Scientist: The target is a DUF2019 domain-containing protein from Aurantimonas.

Target sequence: MTLVSEKNLGGMAVDELLAAYVALCLRQFDANEVEDSRRYNATFPIVMAIETELESRAGDQRRALMGLFDHPNIQVRPQAARACRSVAPVAAAALLEEIRASQRFPQAADAGMWLRGARRDAAKRKH

Starting minibinder: MLVKLKLYFSGDQRPLVREVLKKYRLVPYMERKLGEMNVIGVYAEPETADKIIEELSDHIEISRQA

Modelled complex:
């Protein structure tokens, strides 16, 4: 399953990568709804592989994930924002703050933790 | 009536969370891992829950459920 998907990433168009990314996020959402940590965690390596593939493409195509910032599903928006923290830090942080403030768990907690990580990274760069 | 708390934290914050749970003599009813995020669930008296939130909210994310 995972190996087949990862094997084919290099041949996929950006739009196909985005569709796969959304499908994985929706799978994460369903897993969270029934508190199935194993199913949730099984998606994470593939999500990361898609982000790495997009990053490797000319101009850093992770910025294409910004098109998902207005997706209706609460798992899709913060996952895309996390992925875009380096390529669109202001927009990503703003969306993560919105998700954190919504108090819809566990996505609000993910957003809060990612915001804490971003503040830590920014503090290191001051020197 | 007991309050249901879920504590969401990164691995480096586990000693802090465990220390607070020990301080208030709470035994988790659940512990899970969601990617890099750890989740511990506890039941606490309302006053104890308020103290836990005050002590940890600057460091971790907390869900308070009715």
């Amino acid at each position: 399953m995972t190996l087949v998907s990862e094997k084919n990433l290099g041949g996929m168009a950006v739009d196909e990568l985005l569709a796969a990314y959304v499908a994985l996020c929706l799978r994460q959402f369903d897993a969270n709804e029934v508190e199935d940590s194993r199913r949730y965690n099984a998606t994470f390596p593939i999500v990361m592989a898609i982000e790495t593939e997009l990053e490797s493409r000319a101009g850093d195509q992770r910025r294409a994930l910004m098109g998902l910032f207005d997706h209706p599903n609460i798992q899709v928006r913060p996952q895309a924002a996390r992925a875009c923290r380096s390529v669109a830090p202001v927009a990503a942080a703003a969306l993560l703050e919105e998700i954190r403030a919504s108090q819809r768990f566990p996505q609000a907690a993910d957003a809060g933790m990612w915001l804490r990580g971003a503040r830590r990274d920014a503090a290191k760069r001051k020197h | 009536m007991l309050v249901k708390l879920k504590l969401y934290f990164s691995g480096d914050q586990r000693p802090l969370v465990r220390e607070v749970l020990k301080k208030y003599r709470l035994v988790p009813y659940m512990e899970r891992k969601l990617g890099e995020m750890n989740v511990i669930g506890v039941y606490a008296e309302p006053e104890t829950a308020d103290k836990i939130i005050e002590e940890l909210s600057d460091h971790i994310e907390i869900s308070r459920q009715a």

All structures and binding changes here are computational predictions, not observations.

The binder's H59 grazes target R116, while its E61 forms salt bridges with target R100 and R116 and rests against A109 and G112. Is H59V+E61K worth making for tighter binding?

Colleague: No, it is predicted to bind far worse, so the starting design remains our baseline. No reliable bound arrangement emerges. Placing a positive lysine between two arginines plausibly turns attraction into repulsion, though H59V may contribute.

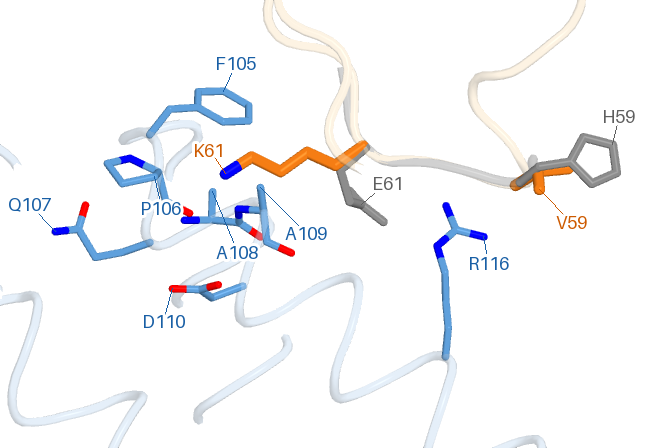
H59V+E61K overlaid on the baseline pose, with old side chains gray, new ones orange, and target residues, including A109, D110 and R116, blue. In every panel, a dashed line is a polar contact in that particular model; the text counts only contacts that most of the models share.

Scientist: Binder F9 brushes target M113, and binder I60 hydrogen-bonds through its backbone to target R116. How would F9I+I60Q compare with the baseline?

Colleague: Its predicted affinity is much lower. I9 makes no lasting contact and Q60 hardly reaches R116, which also loses its bonds to the binder's S57 and D58 backbones. Binder E36 gains contacts, but replacing two hydrophobic residues may disturb how the binder presents that backbone.

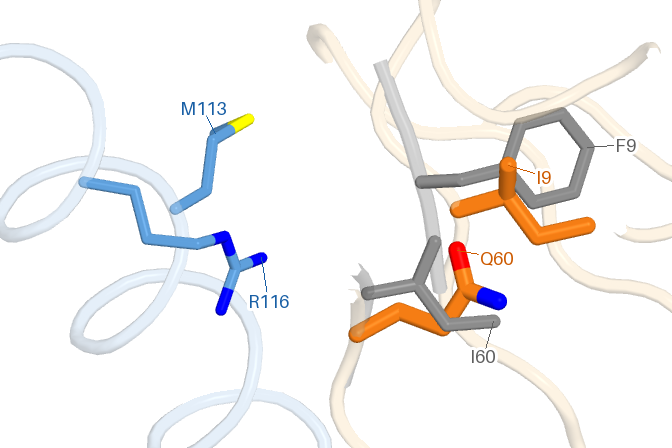
F9I+I60Q beside target M113 and R116.

Scientist: Binder R32 holds target E35 through packing, a salt bridge and a hydrogen bond, while binder I62 skims target F105. Does R32S+I62M weaken or strengthen the grip?

Colleague: Neither, the modelled grip is essentially unchanged, and the baseline stays. S32 only grazes target S37, and M62 remains marginal at F105. The arginine's contacts look dispensable, perhaps because water competes for such polar groups.

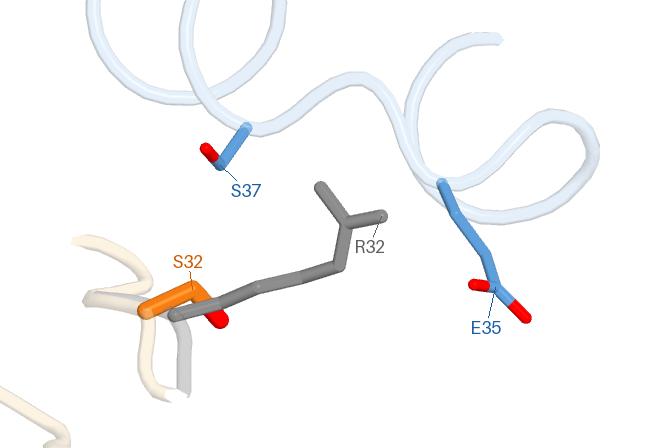
R32S with target E35 and S37.

Scientist: Binder Y8 lies against target F105, P106 and A109, and binder E61 pairs with the two target arginines. Is the effect of Y8L+E61R positive, negative or null?

Colleague: Strongly negative in the prediction, with no dependable placement on the target. Charge reversal at binder position 61 is again a suspect, and leucine probably cannot cover the surface that the tyrosine ring does.

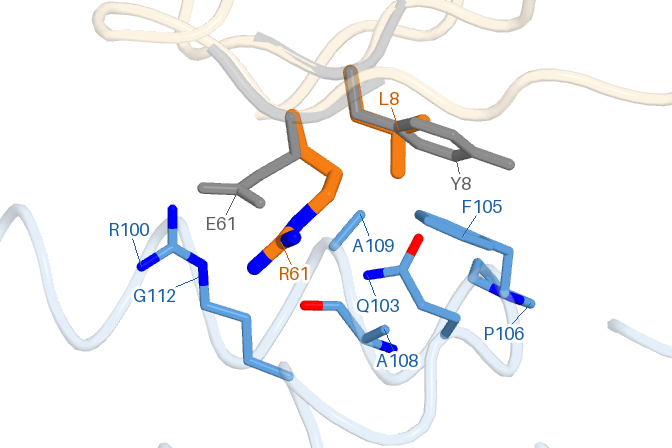
Y8L+E61R overlaid on the baseline pose near target R100, F105, P106 and A109.

Scientist: Y8L+I60L replaces that same ring, along with the isoleucine whose backbone bonds to target R116. Is it harmful or helpful?

Colleague: Very harmful, according to the model, and again the bound position is uncertain. Binder E61 is intact, so charge reversal cannot explain this one. Lost aromatic packing, altered side-chain shape at position 60, or both could.

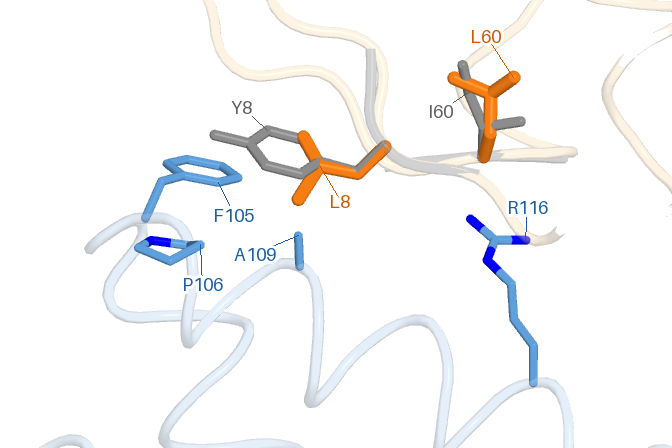
Y8L+I60L overlaid on the baseline pose near target F105, P106, A109 and R116.

Scientist: Binder loop residue S10 just reaches target M113, and strand residue L34 sits against target S37, Y40 and P106. Does binding survive S10Y+L34M intact?

Colleague: No, it is expected to weaken sharply. Y10 packs against target M113 and hydrogen-bonds to W114, but M34 loses target S37, and binder M37 leaves M113. Flexible methionine may fit less well than branched leucine, or the tyrosine hydroxyl may be costly to bury.

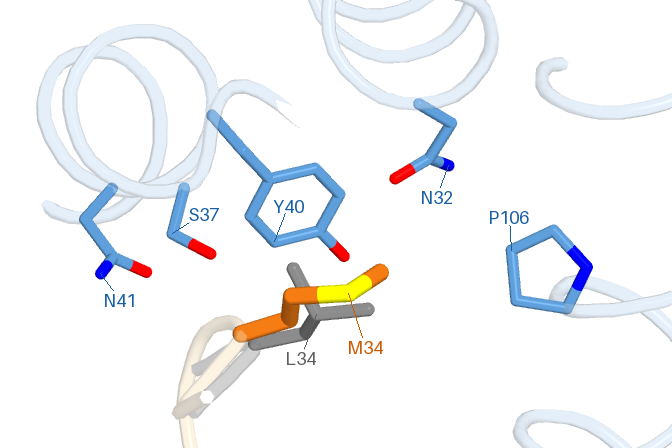
L34M among target S37, Y40 and P106.

Scientist: Binder K6 and R32 both form salt bridges with target E35. Is K6R+R32E worth synthesizing for a tighter binder?

Colleague: Probably not; computed binding is about the same, so neither substitution is kept. R6 preserves the salt bridge, while E32 hydrogen-bonds to target S37. Binder position 32 seems to tolerate even a reversed charge.

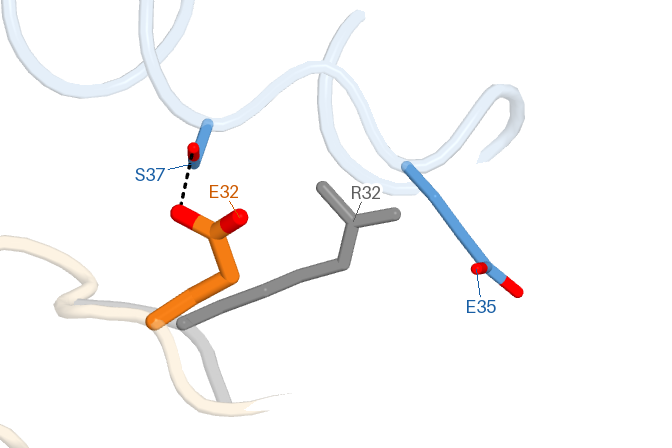
R32E near target E35 and S37.

Scientist: Binder D12 has no persistent target contact, and its loop residue E36 only brushes target M113. Where would the affinity of D12E+E36F stand against the baseline?

Colleague: It is predicted to be higher, and this mutant becomes the baseline. F36 nestles against target F44 and W114, while E12 just reaches target R120. Binder R32 gives up its salt bridge. Covering a hydrophobic patch with a ring instead of a carboxylate is a plausible benefit, although the two substitutions are not separated.

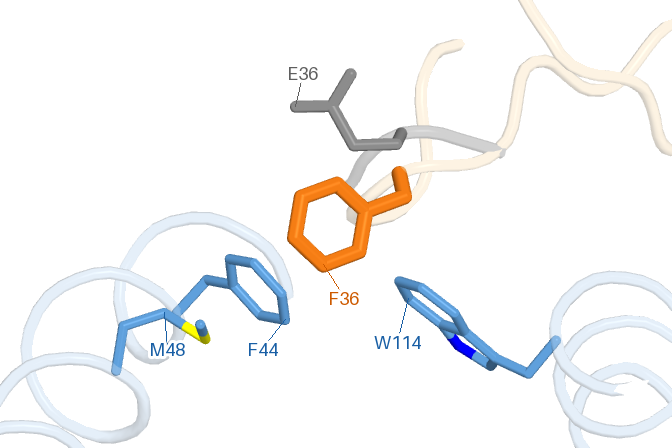
E36F with target F44, M48 and W114.

Scientist: Binder K6 still pairs with target E35, and the backbone of binder G35 bonds to target N41. Does K6Y+G35A tighten or loosen the hold?

Colleague: It greatly loosens the predicted hold. Y6 forfeits the salt bridge. A35 keeps the backbone bond and meets target Y40 and F44, but binder L34 loses Y40. The missing charge may matter, and even one added methyl could crowd a loop shaped around glycine.

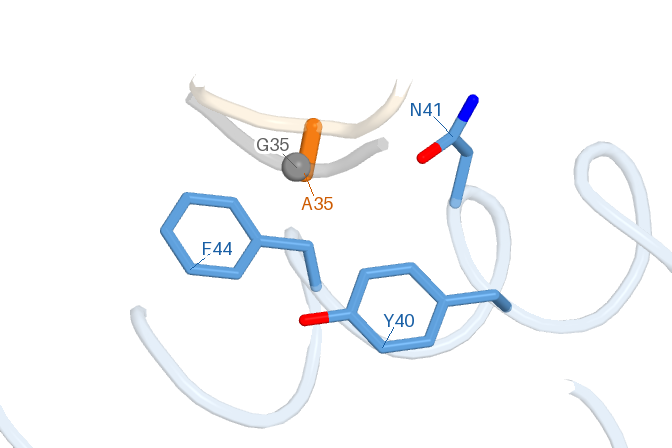
G35A beside target Y40, N41 and F44.

Scientist: Binder M37 covers target A109, D110 and M113, and binder E61 bridges target R100 and R116. Which way, if any, does M37G+E61Y move affinity?

Colleague: Far downward, as computed. G37 has no stable contact. Y61 packs broadly, including against both arginines, and hydrogen-bonds to target R116 and the G112 backbone. That apparently cannot make up for losing both the negative charge and the methionine's packing; glycine may also destabilize the strand.

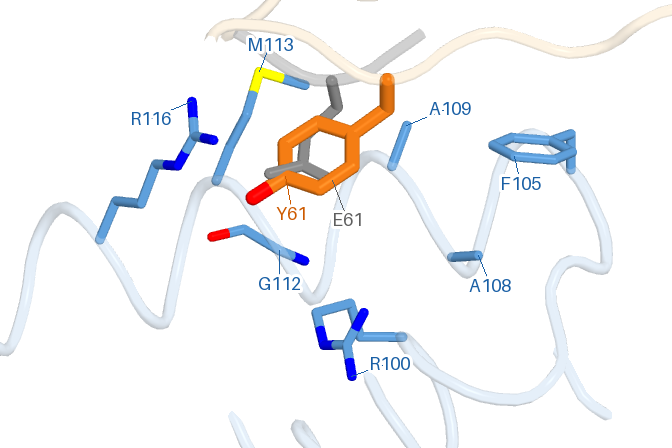
E61Y among target R100, A109, G112, M113 and R116.

Scientist: Binder H59 is at the fringe of target R116, and binder S63 rests on target F105. Does H59E+S63F help or hurt?

Colleague: Neither, going by the prediction, so the baseline holds. E59 still scarcely meets R116, and F63 lies on F105 as serine does. A nearby opposite charge or a larger side chain evidently guarantees no gain.

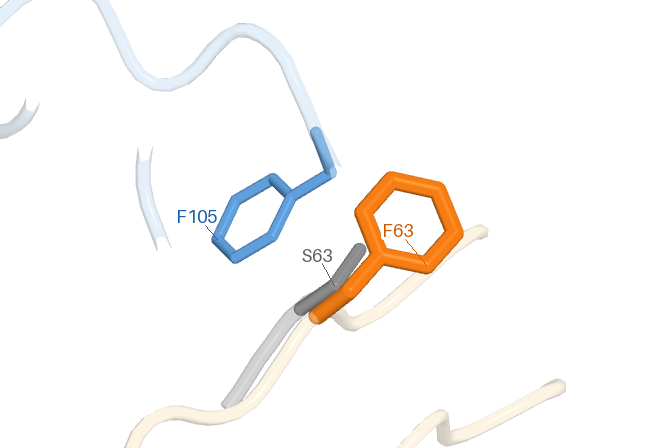
S63F next to target F105.

Scientist: Binder S10 lightly touches target M113, and binder L34 contacts target S37, Y40 and P106. Does binding come through S10F+L34I intact?

Colleague: Yes, and it is predicted to improve, making this the new baseline. F10 lies against target M113 and W114, while I34 keeps the leucine's partners. Target M113 also trades contact with binder M37 for binder E61. The contrast with S10Y+L34M suggests a preference for a ring without a hydroxyl, a branched residue at 34, or both.

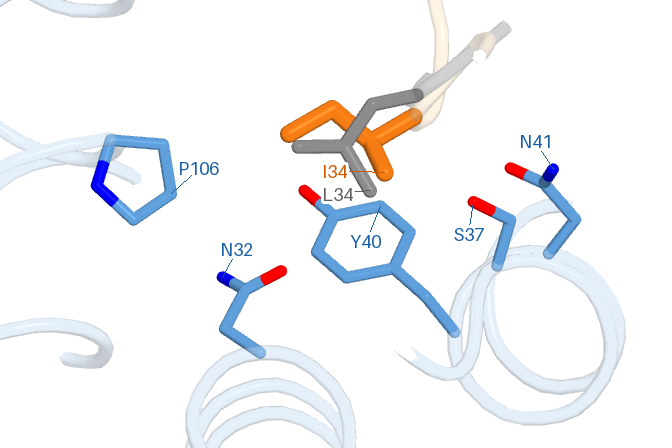
L34I among target S37, Y40 and P106.

Scientist: Binder V39 makes no sustained target contact, and binder S63 sits on target F105. Would V39I+S63T be worth making to gain affinity?

Colleague: Likely yes; modelled binding improves, and both substitutions join the baseline. I39 grazes target P106, and T63 stays on F105. Those contacts explain little, though threonine's preference for strands might steady the binder.

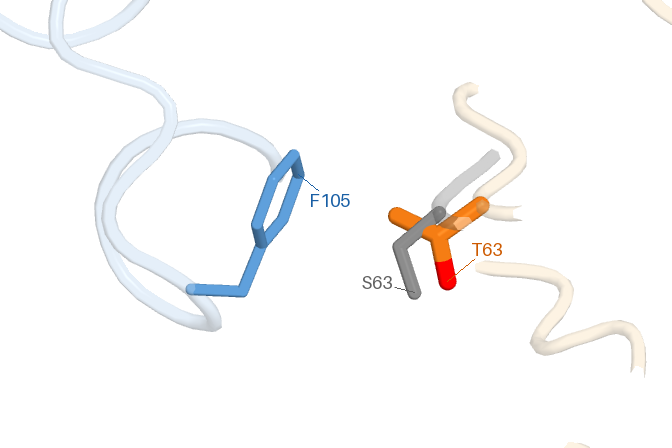
S63T beside target F105.

Scientist: Binder I34 now meets target S37, Y40 and P106, and the binder's I60 backbone still bonds to target R116. How does I34Y+I60N compare in affinity?

Colleague: It is expected to fall well below the baseline. Y34 loses P106, binder Y8 loses target F105, and the baseline's salt bridge from binder E12 to target R120 disappears. Tyrosine may be too bulky here. N60 retains the backbone bond, so any cost there may lie in the binder's own packing.

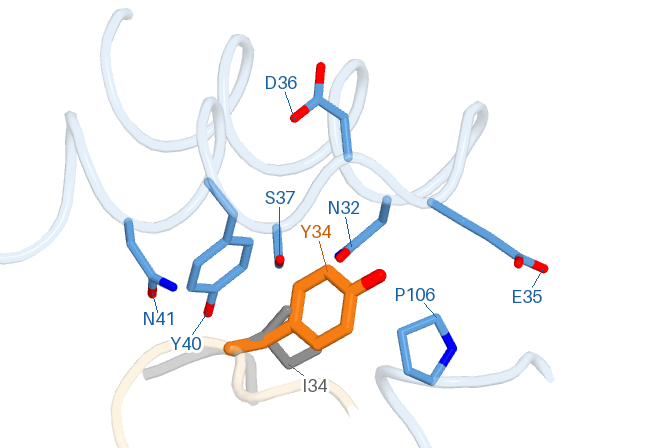
I34Y with target S37, Y40, N41 and P106.

Scientist: Binder K33 bonds through its backbone to target N41, and binder I39 skims target P106. Does K33R+I39V strengthen or weaken the grip?

Colleague: Neither; the computed grip is comparable, and the baseline is retained. R33 keeps the bond, which needs no particular side chain, and V39 slips out of contact. This hints that T63 matters more than I39 in the earlier gain, although K33R clouds the comparison.

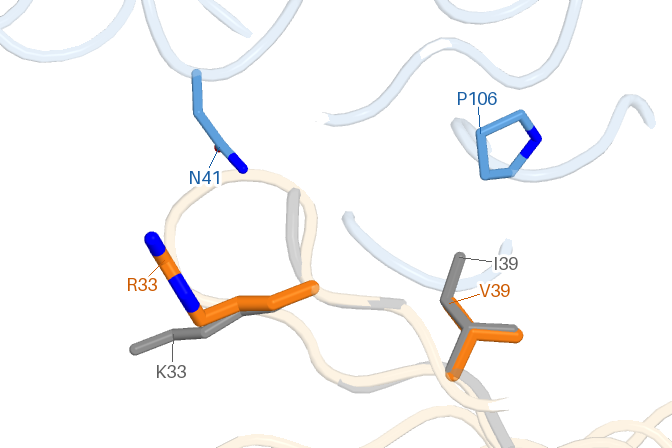
K33R+I39V near target N41 and P106.

Scientist: Besides that light touch from I39, the binder has E61 pairing with target R100 and R116 and lying along A109, G112 and M113. Is I39H+E61S positive, negative or neutral for affinity?

Colleague: The predicted effect is strongly negative. H39 hardly engages target P106. S61 hydrogen-bonds to target R116 and the A109 backbone, but both salt bridges vanish, and binder Y8 loses target F105. Neutral hydrogen bonds again seem a poor replacement for the carboxylate, though histidine could also disturb the fold.

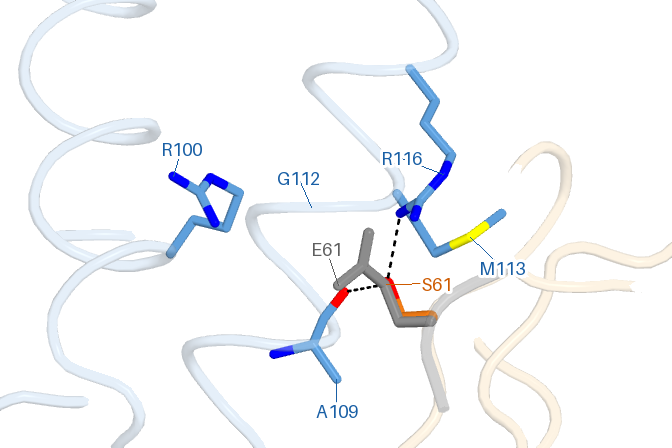
E61S among target R100, A109, M113 and R116.

Scientist: Binder E12 forms a salt bridge with target R120, and binder M37 presses against target P106, A109 and D110. Is E12N+M37D helpful or harmful?

Colleague: Very harmful, the model suggests. N12 loses the salt bridge, and D37, though touching target M113, puts negative charge close to target D110. Binder Y8 loses target F105 and P106, and binder F10 loses target W114. Repulsion may be shifting the neighbouring rings off their partners.

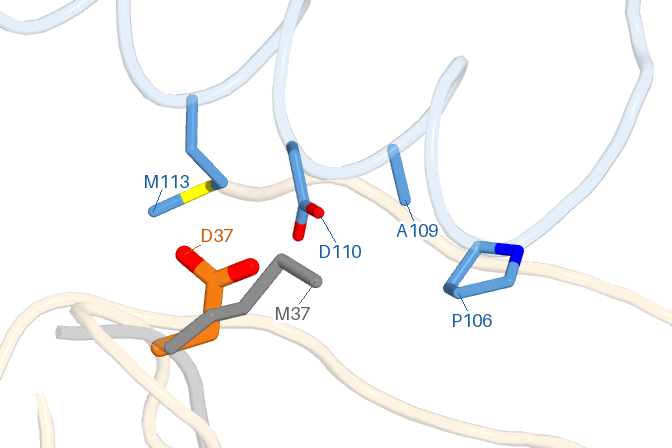
M37D with target P106, A109, D110 and M113.

Scientist: Which design is best overall?

Colleague: The one carrying S10F+D12E+L34I+E36F+V39I+S63T. It is predicted to bind far better than the start, with a confidently modelled interface.

Final sequence: MLVKLKLYFFGEQRPLVREVLKKYRLVPYMERKIGFMNIIGVYAEPETADKIIEELSDHIEITRQA

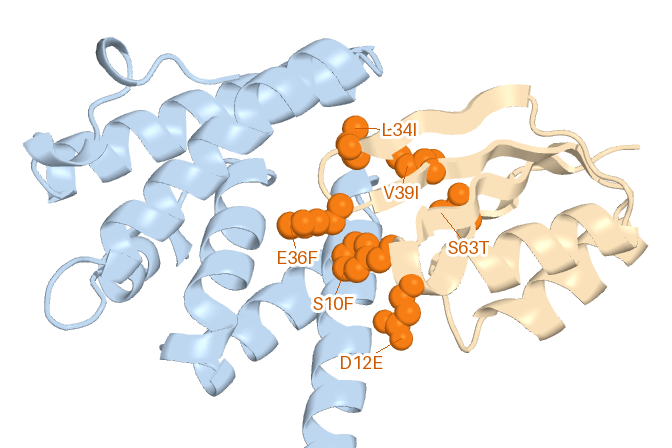
The whole final complex, with the target pale blue, the binder pale orange, and side chains that differ from the start as orange spheres.

Scientist: What does this target want from a binder?

Colleague: The predictions favor hydrophobic coverage flanked by matching charges, though paired substitutions leave individual credit uncertain. Binder F10 and F36 cover target M113, W114, F44 and M48. Binder Y8 and M37 supply a ring and a nonpolar chain around target P106 and A109. A branched aliphatic residue at binder position 34 suits target Y40 and P106, and threonine at 63 suits target F105.

They also favor glutamate at binder position 61 facing target R100 and R116, glutamate at 12 near target R120, and a positive residue at 6 for target E35. Backbone bonds link binder 33 and 35 to target N41, and binder 57, 58 and 60 to target R116; keeping the binder's G35 and I60 probably preserves that geometry.

On the binder, positions 32, 33, 59 and 62 look tolerant. The predictions argue against neutralizing or reversing E61, putting an acid or glycine at 37, shrinking Y8, or crowding positions 34 and 35, even where the replacement makes new contacts.